The binder covers a largely helical, hydrophobic surface of a DUF2059 domain-containing protein from Bacteroidota. Methionines, leucines and phenylalanines make up its middle, with a histidine, a lysine and other polar residues around them.

The target sequence is: MKKSLLILSFCVLSFSANAQNTSKSEKINQLLELTGSGKIGIQVMNQMMEHLKSSSSDSKAKIEFLEEFKKEVKAEDIQNMIIPIYDKYYTESDIDQLITFYNSPIGKKMIATMPQVMTESIIAGQAWGKQIVEKYQAKLKEKGNLEK

The starting design is a 65-residue minibinder: SKAREIIREIRRAMEENAGNPVGLYPAAQSLIDEFDDVDDDDDEEEALLALLQYILVTAVSFAAL

In silico complex, binder last:
Amino acid sequence: MKKSLLILSFCVLSFSANAQNTSKSEKINQLLELTGSGKIGIQVMNQMMEHLKSSSSDSKAKIEFLEEFKKEVKAEDIQNMIIPIYDKYYTESDIDQLITFYNSPIGKKMIATMPQVMTESIIAGQAWGKQIVEKYQAKLKEKGNLEK
Amino acid sequence: SKAREIIREIRRAMEENAGNPVGLYPAAQSLIDEFDDVDDDDDEEEALLALLQYILVTAVSFAAL
């Protein structure tokens, strides 16, 4: 009887903890599916990987390695990695409110425009990065001239 | 070596752009272009793996927005 009571108590505790984590984690996963979090990560990776593949076009073995590397990265894996981070910083009530927001008309508009916003942000970042490199190159030339 | 120089640049870019996906992505394009010039077999694999890690960090950073 006392051994059976201890086993029963342990099982109840384990079930309660698992149910609690599963419920909030399921809501966070719902939120991430709704916003397309993992899909955005895959899109960003694919764009950079296509660039890397095109600069490696003379090496068939390297291209095959990069394709196999891409297969190891799934949207689900990215989202699963983010779930415990959201769990740390948001309450279940916060997650409920975010889900409600992204299901609203303005929330849906944000999601629908994300590909265009991301593309324009990448182009702006590329232009900005080019400016920084050119600025440092000009500073190096000025320093060389002054040392003459 | 060129491979060692690129590995240092990758680490610097990750530090400078921590939490800033918009900065991480343009730096990736430059690093990929520079990687094409690596021909030192001793460290080329290490540089490729560092670059792939940078790509994954960038992807996860965008996904977390």

The binder's third helix lays nonpolar side chains across target Met45, Met48, Met49, Phe65 and Phe69, while its second helix runs past target Gln47, His51 and Leu52. All structures and binding effects here are computed, and none has been measured. Each candidate is made from the best design so far, the parent, and compared with it.

The first candidate combines Leu51 to Phe, Ala59 to Asn and Ala64 to Leu, and ranks far worse. In the parent, these third-helix residues meet target Leu52, Gly41 and Met45, and Tyr86, respectively. The candidate cannot be placed reliably on the target. Each substitution adds bulk, so crowding is plausible, but no single one can be blamed.

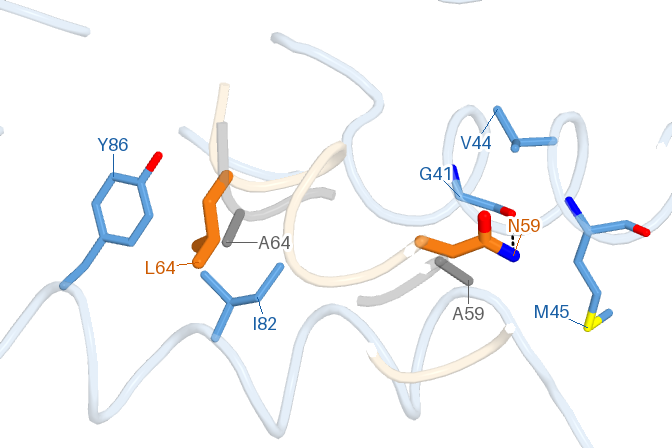
Ala59 to Asn and Ala64 to Leu near target Gly41, Met45 and Tyr86, with old side chains gray, new ones orange and target residues blue. These views use one predicted model apiece and draw its polar contacts as dashes; a bond that most other predictions lack is treated as absent in the text.

With Asp33 to Asn, Leu51 to Val and Leu52 to Val, predicted binding is greatly reduced. Asn33 keeps the hydrogen bond to target His51, and Val51 still meets target Leu52. Binder Val52, however, retains target Met49 and Phe69 while losing Phe65 and Leu66. Valine may be too short to span this hydrophobic patch, though its effect is not isolated.

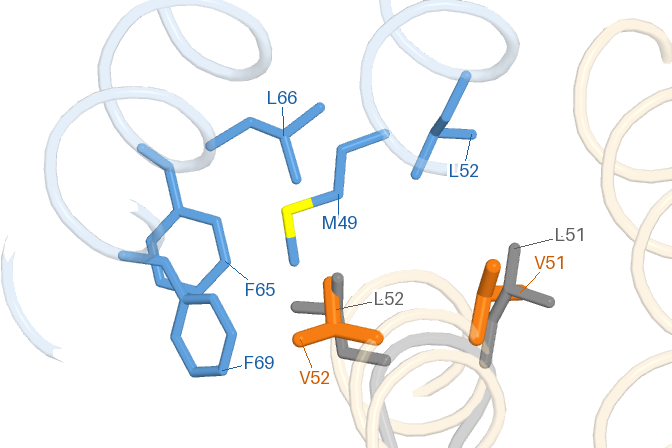
Leu51 to Val and Leu52 to Val beside target Met49, Leu52, Phe65, Leu66 and Phe69.

Asp36 to Ala, in the second helix, ranks better. The aspartate rests against target Ser55, which alanine only grazes, and binder Ala28 loses its contact with target Met48. These contacts do not explain the gain; perhaps it helps to remove a carboxylate that is partly shielded from water without a charged partner. This candidate becomes the parent.

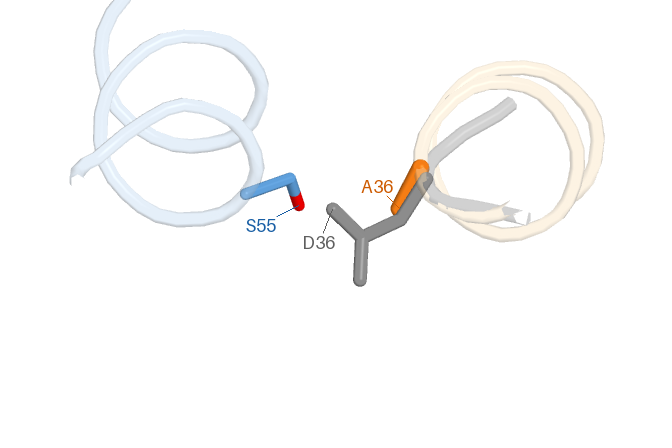
Asp36 to Ala beside target Ser55.

Leu49 to Gln leaves predicted binding essentially unchanged. This third-helix leucine only brushes target Phe65, and glutamine finds no lasting partner, which suggests a peripheral position. The parent keeps its leucine.

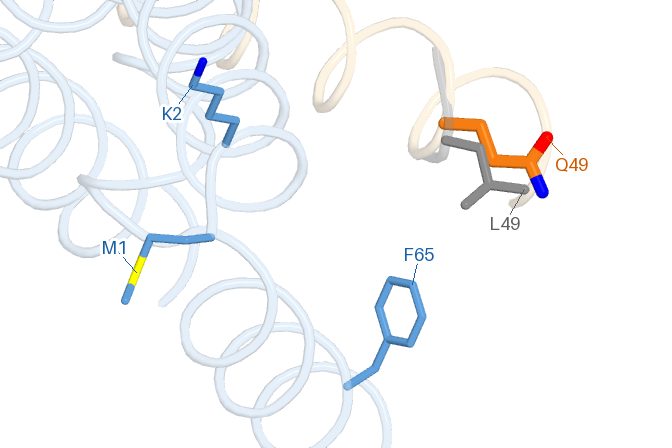
Leu49 to Gln with target Met1, Lys2 and Phe65.

A candidate carrying Gln53 to Phe, Ile55 to His and Ala63 to Asp is much less likely to bind, by the model. In the parent, Gln53 has no stable partner, Ile55 lies among target Met45, Met48 and Met49, and Ala63 makes a backbone hydrogen bond to target Ser37. No dependable arrangement emerges for the new complex. A polar ring among methionines or a charge at a close approach could each be costly.

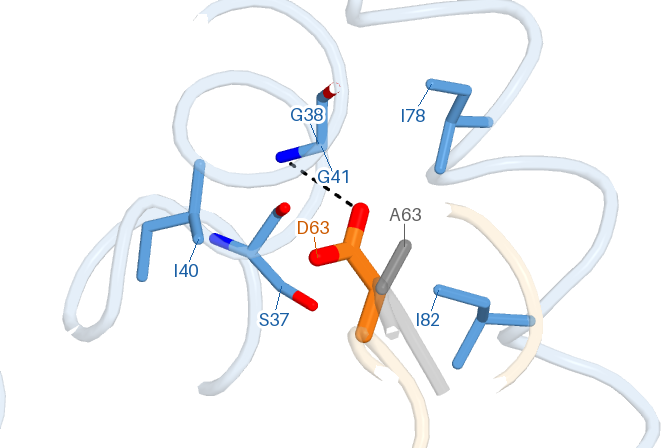
Ala63 to Asp near target Ser37, Gly41, Ile78 and Ile82.

Arg12 to Glu, Asp33 to Ser and Val60 to Ile together rank about level with the parent. Position 12, in the first helix, stays clear of the target. Ser33 gives up the hydrogen bond to target His51, while Ile60 settles against target Met81, where valine only skims Ile78 and Ile82. The effects may be small or may cancel, and none of the substitutions is kept.

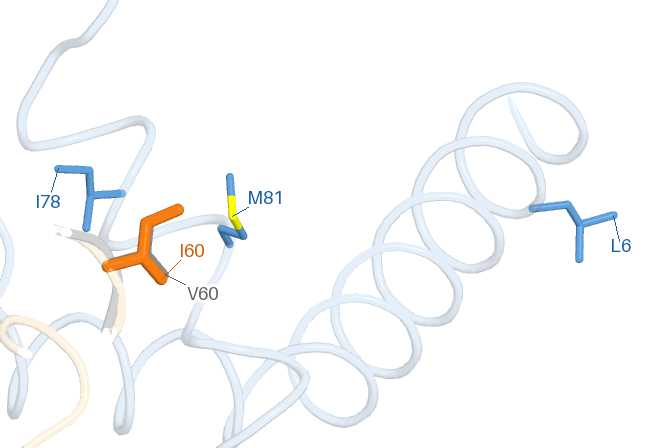
Val60 to Ile with target Leu6, Ile78 and Met81.

Changing Ile32 to Met reduces predicted binding. Both side chains reach from the second helix to target Met48, His51 and Leu52, but the neighbors suffer: binder Gln29 loses its hydrogen bond to target His51, and binder Ile55 loses target Met49. The compact, branched isoleucine probably supports the surrounding fit better than a longer, flexible chain.

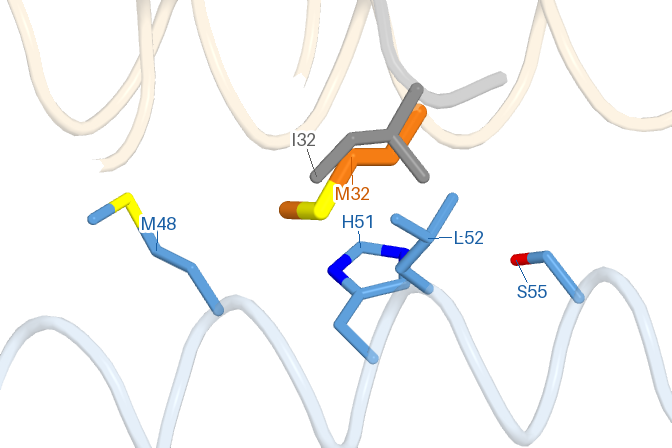
Ile32 to Met among target Met48, His51 and Leu52.

At the binder's last residue, Leu65 to Ile makes no appreciable difference to predicted binding. Either isomer only brushes target Tyr86, so the branching probably matters little at this chain end. The parent stands.

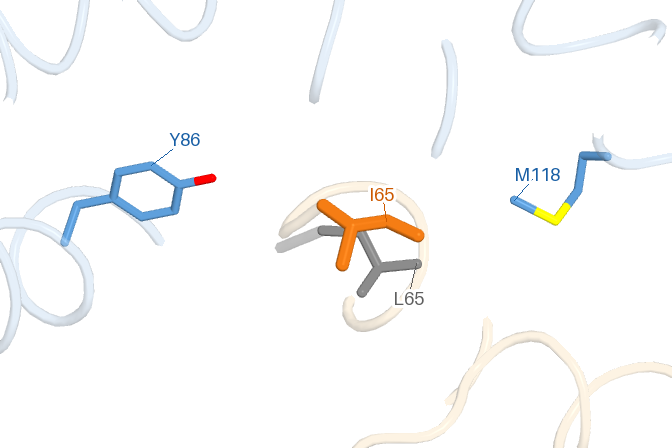
Leu65 to Ile with target Tyr86 and Met118.

Phe35 to Val, in the second helix, ranks worse. The ring lies against target Leu52, whereas valine makes only a glancing contact with target Lys62. New polar contacts appear, including a salt bridge from binder Asp39 to that lysine, but binder Gln29 and Ile55 suffer the same losses as with Met32. These polar contacts seem a poor exchange for the ring's packing.

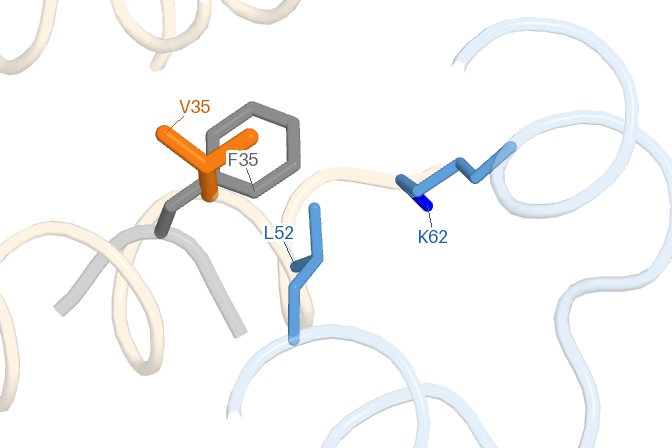
Phe35 to Val with target Leu52 and Lys62.

Glu45 to Asn, Ile55 to Leu and Leu56 to Arg make the design less likely to bind, by the model. Binder position 45 lets go of target Met1, and position 55 keeps target Met45 and Met48 but loses Met49. Arg56 stays on target Phe69 and trades Val73 for Met45. The altered branching at 55 or a charge on this nonpolar surface could contribute, though neither is tested alone.

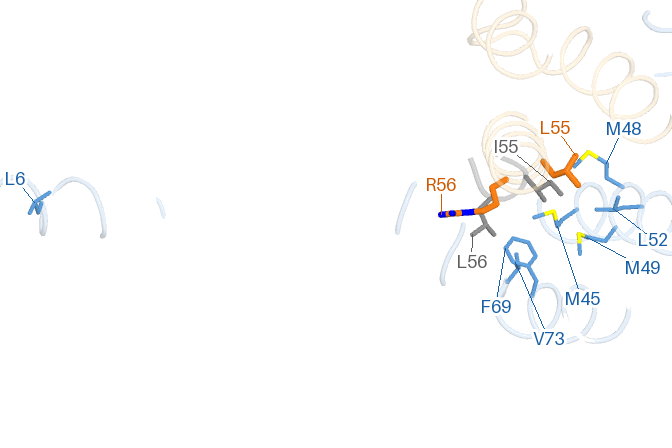
Ile55 to Leu and Leu56 to Arg near target Met45, Met48, Met49, Phe69 and Val73.

For Ile32 to Ser, Ala59 to Thr and Val60 to Tyr, predicted binding is sharply reduced. Ser32 keeps target Leu52 but no longer covers Met48 or His51. Thr59 still meets target Gly41 and Met45, and Tyr60 reaches target Met81 and Ile82. Meanwhile binder Phe35 comes off target Leu52, and binder Ile55 off target Met45. Removing bulk from one helix while adding it to the other may unsettle how the pair sits.

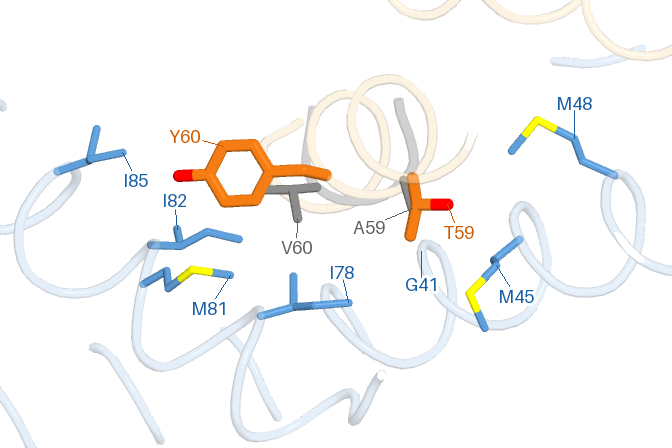
Ala59 to Thr and Val60 to Tyr beside target Gly41, Met45, Met81 and Ile82.

The candidate with Phe35 to Trp, Glu44 to Phe and Gln53 to Leu ranks far worse. Its placement is too uncertain to read new contacts. Phenylalanine cannot make the salt bridge that binder Glu44 forms with target Lys62, and tryptophan may be too large beside target Leu52, but their shares cannot be separated from each other or from that of Leu53.

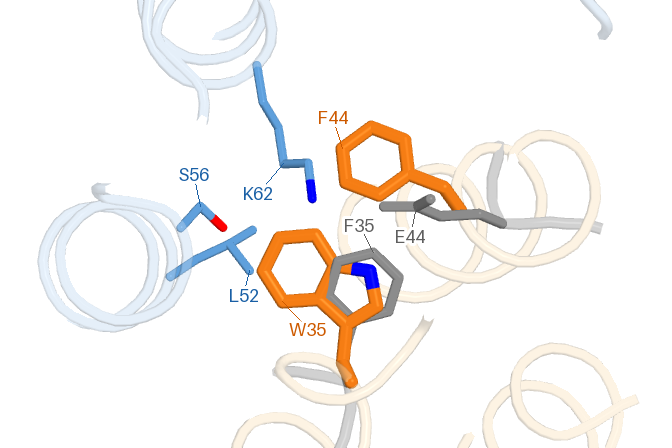
Phe35 to Trp and Glu44 to Phe, overlaid on the parent's pose, with target Leu52, Ser56 and Lys62.

Combining Gln29 to Ser, Phe35 to Tyr and Thr58 to Val reduces predicted binding. The short Ser29 hardly reaches target His51 and loses the hydrogen bond to it. Tyr35 stays against target Leu52 and adds a hydrogen bond to target Lys62, while Val58 meets target Met48 as threonine does. The lost histidine contact is the most visible cost, though any of the three could contribute.

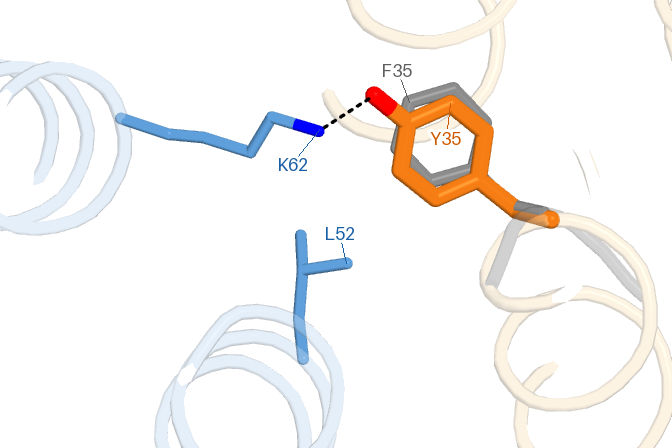
Phe35 to Tyr beside target Leu52 and Lys62.

Ala64 to Asn, at the end of the third helix, ranks far worse. Alanine sits against target Ile82 and makes a backbone hydrogen bond to target Tyr86. Asparagine only grazes both, and the binder shifts, bringing its Leu65 onto target Thr35. This spot appears to need a small side chain, which also fits the earlier candidate containing Leu64.

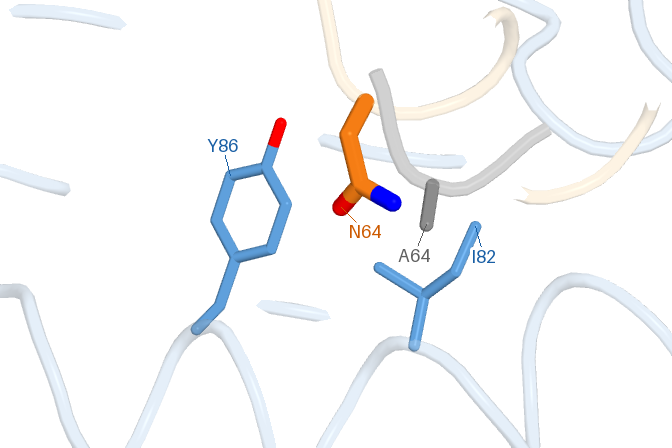
Ala64 to Asn with target Ile82 and Tyr86.

Phe35 to Tyr on its own is about as likely to bind as the parent, by the model. The ring keeps target Leu52, the hydroxyl bonds to target Lys62, and binder Leu48 also meets that lysine. The extra contacts bring no clear benefit, and phenylalanine stays. The decline in the earlier Tyr35 candidate therefore probably involves Ser29, Val58 or both.

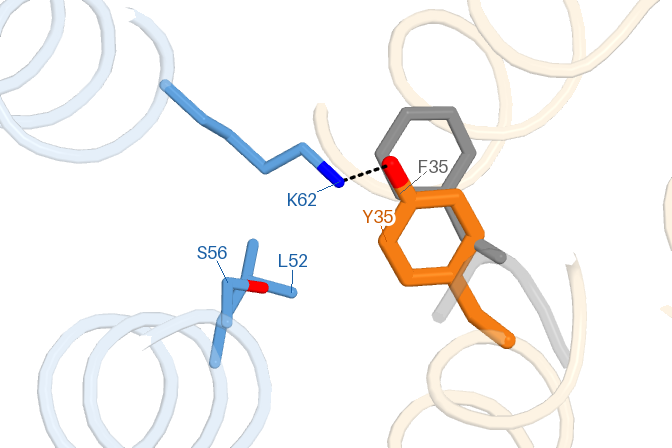
Phe35 to Tyr with target Leu52, Ser56 and Lys62.

With Pro26 to Arg, Gln29 to Asn and Leu65 to Gln, predicted binding is improved. Position 26 has no lasting target partner before or after, Asn29 keeps both the packing and the hydrogen bond with target His51, and Gln65 gives up a faint contact with target Tyr86. Binder Ala28 regains target Met48. So little changes that the contacts hardly explain the gain. Replacing a proline may ease the second helix, or the shorter amide may seat it better, but no substitution can be credited alone. All three are kept.

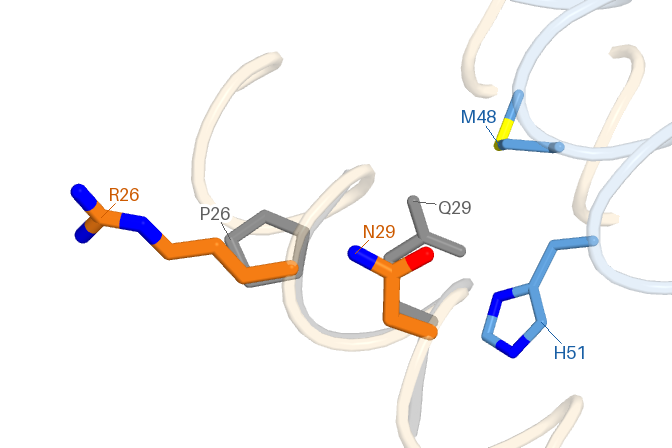
Pro26 to Arg and Gln29 to Asn with target Met48 and His51.

That candidate is the best overall. It carries Pro26 to Arg, Gln29 to Asn, Asp36 to Ala and Leu65 to Gln, ranks far better than the starting design, and has a confidently predicted interface.

Its sequence is: SKAREIIREIRRAMEENAGNPVGLYRAANSLIDEFADVDDDDDEEEALLALLQYILVTAVSFAAQ

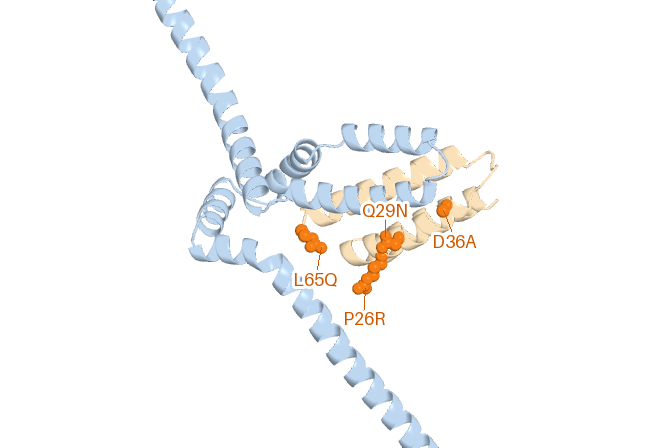
The final complex, with the target pale blue, the binder pale orange and the side chains that differ from the start as orange spheres.

For this target, the predictions favor a closely fitted nonpolar face on two helices. Binder Ile32 and Ile55 cover the methionine-rich center, Leu52 and Leu56 cover the patch around target Phe69, and Tyr25, Leu48, Leu51 and Phe62 extend the packing. Position 35 does best with a phenylalanine or tyrosine ring against target Leu52. Alanine is favored at binder position 64, and possibly at 59 and 63, though those two are changed only in combination.

Around this core, the favored design has an amide at 29 for target His51, a carboxylate at 44 for target Lys62, and alanine rather than aspartate at 36. Binder positions 49 and 65 appear to accept polar side chains. The predictions argue against shortening or reshaping the central aliphatic residues, putting charge or polarity among them, and adding bulk at the third helix's small interface positions. Extra polar contacts at the edge are not expected to make up for lost packing in the middle.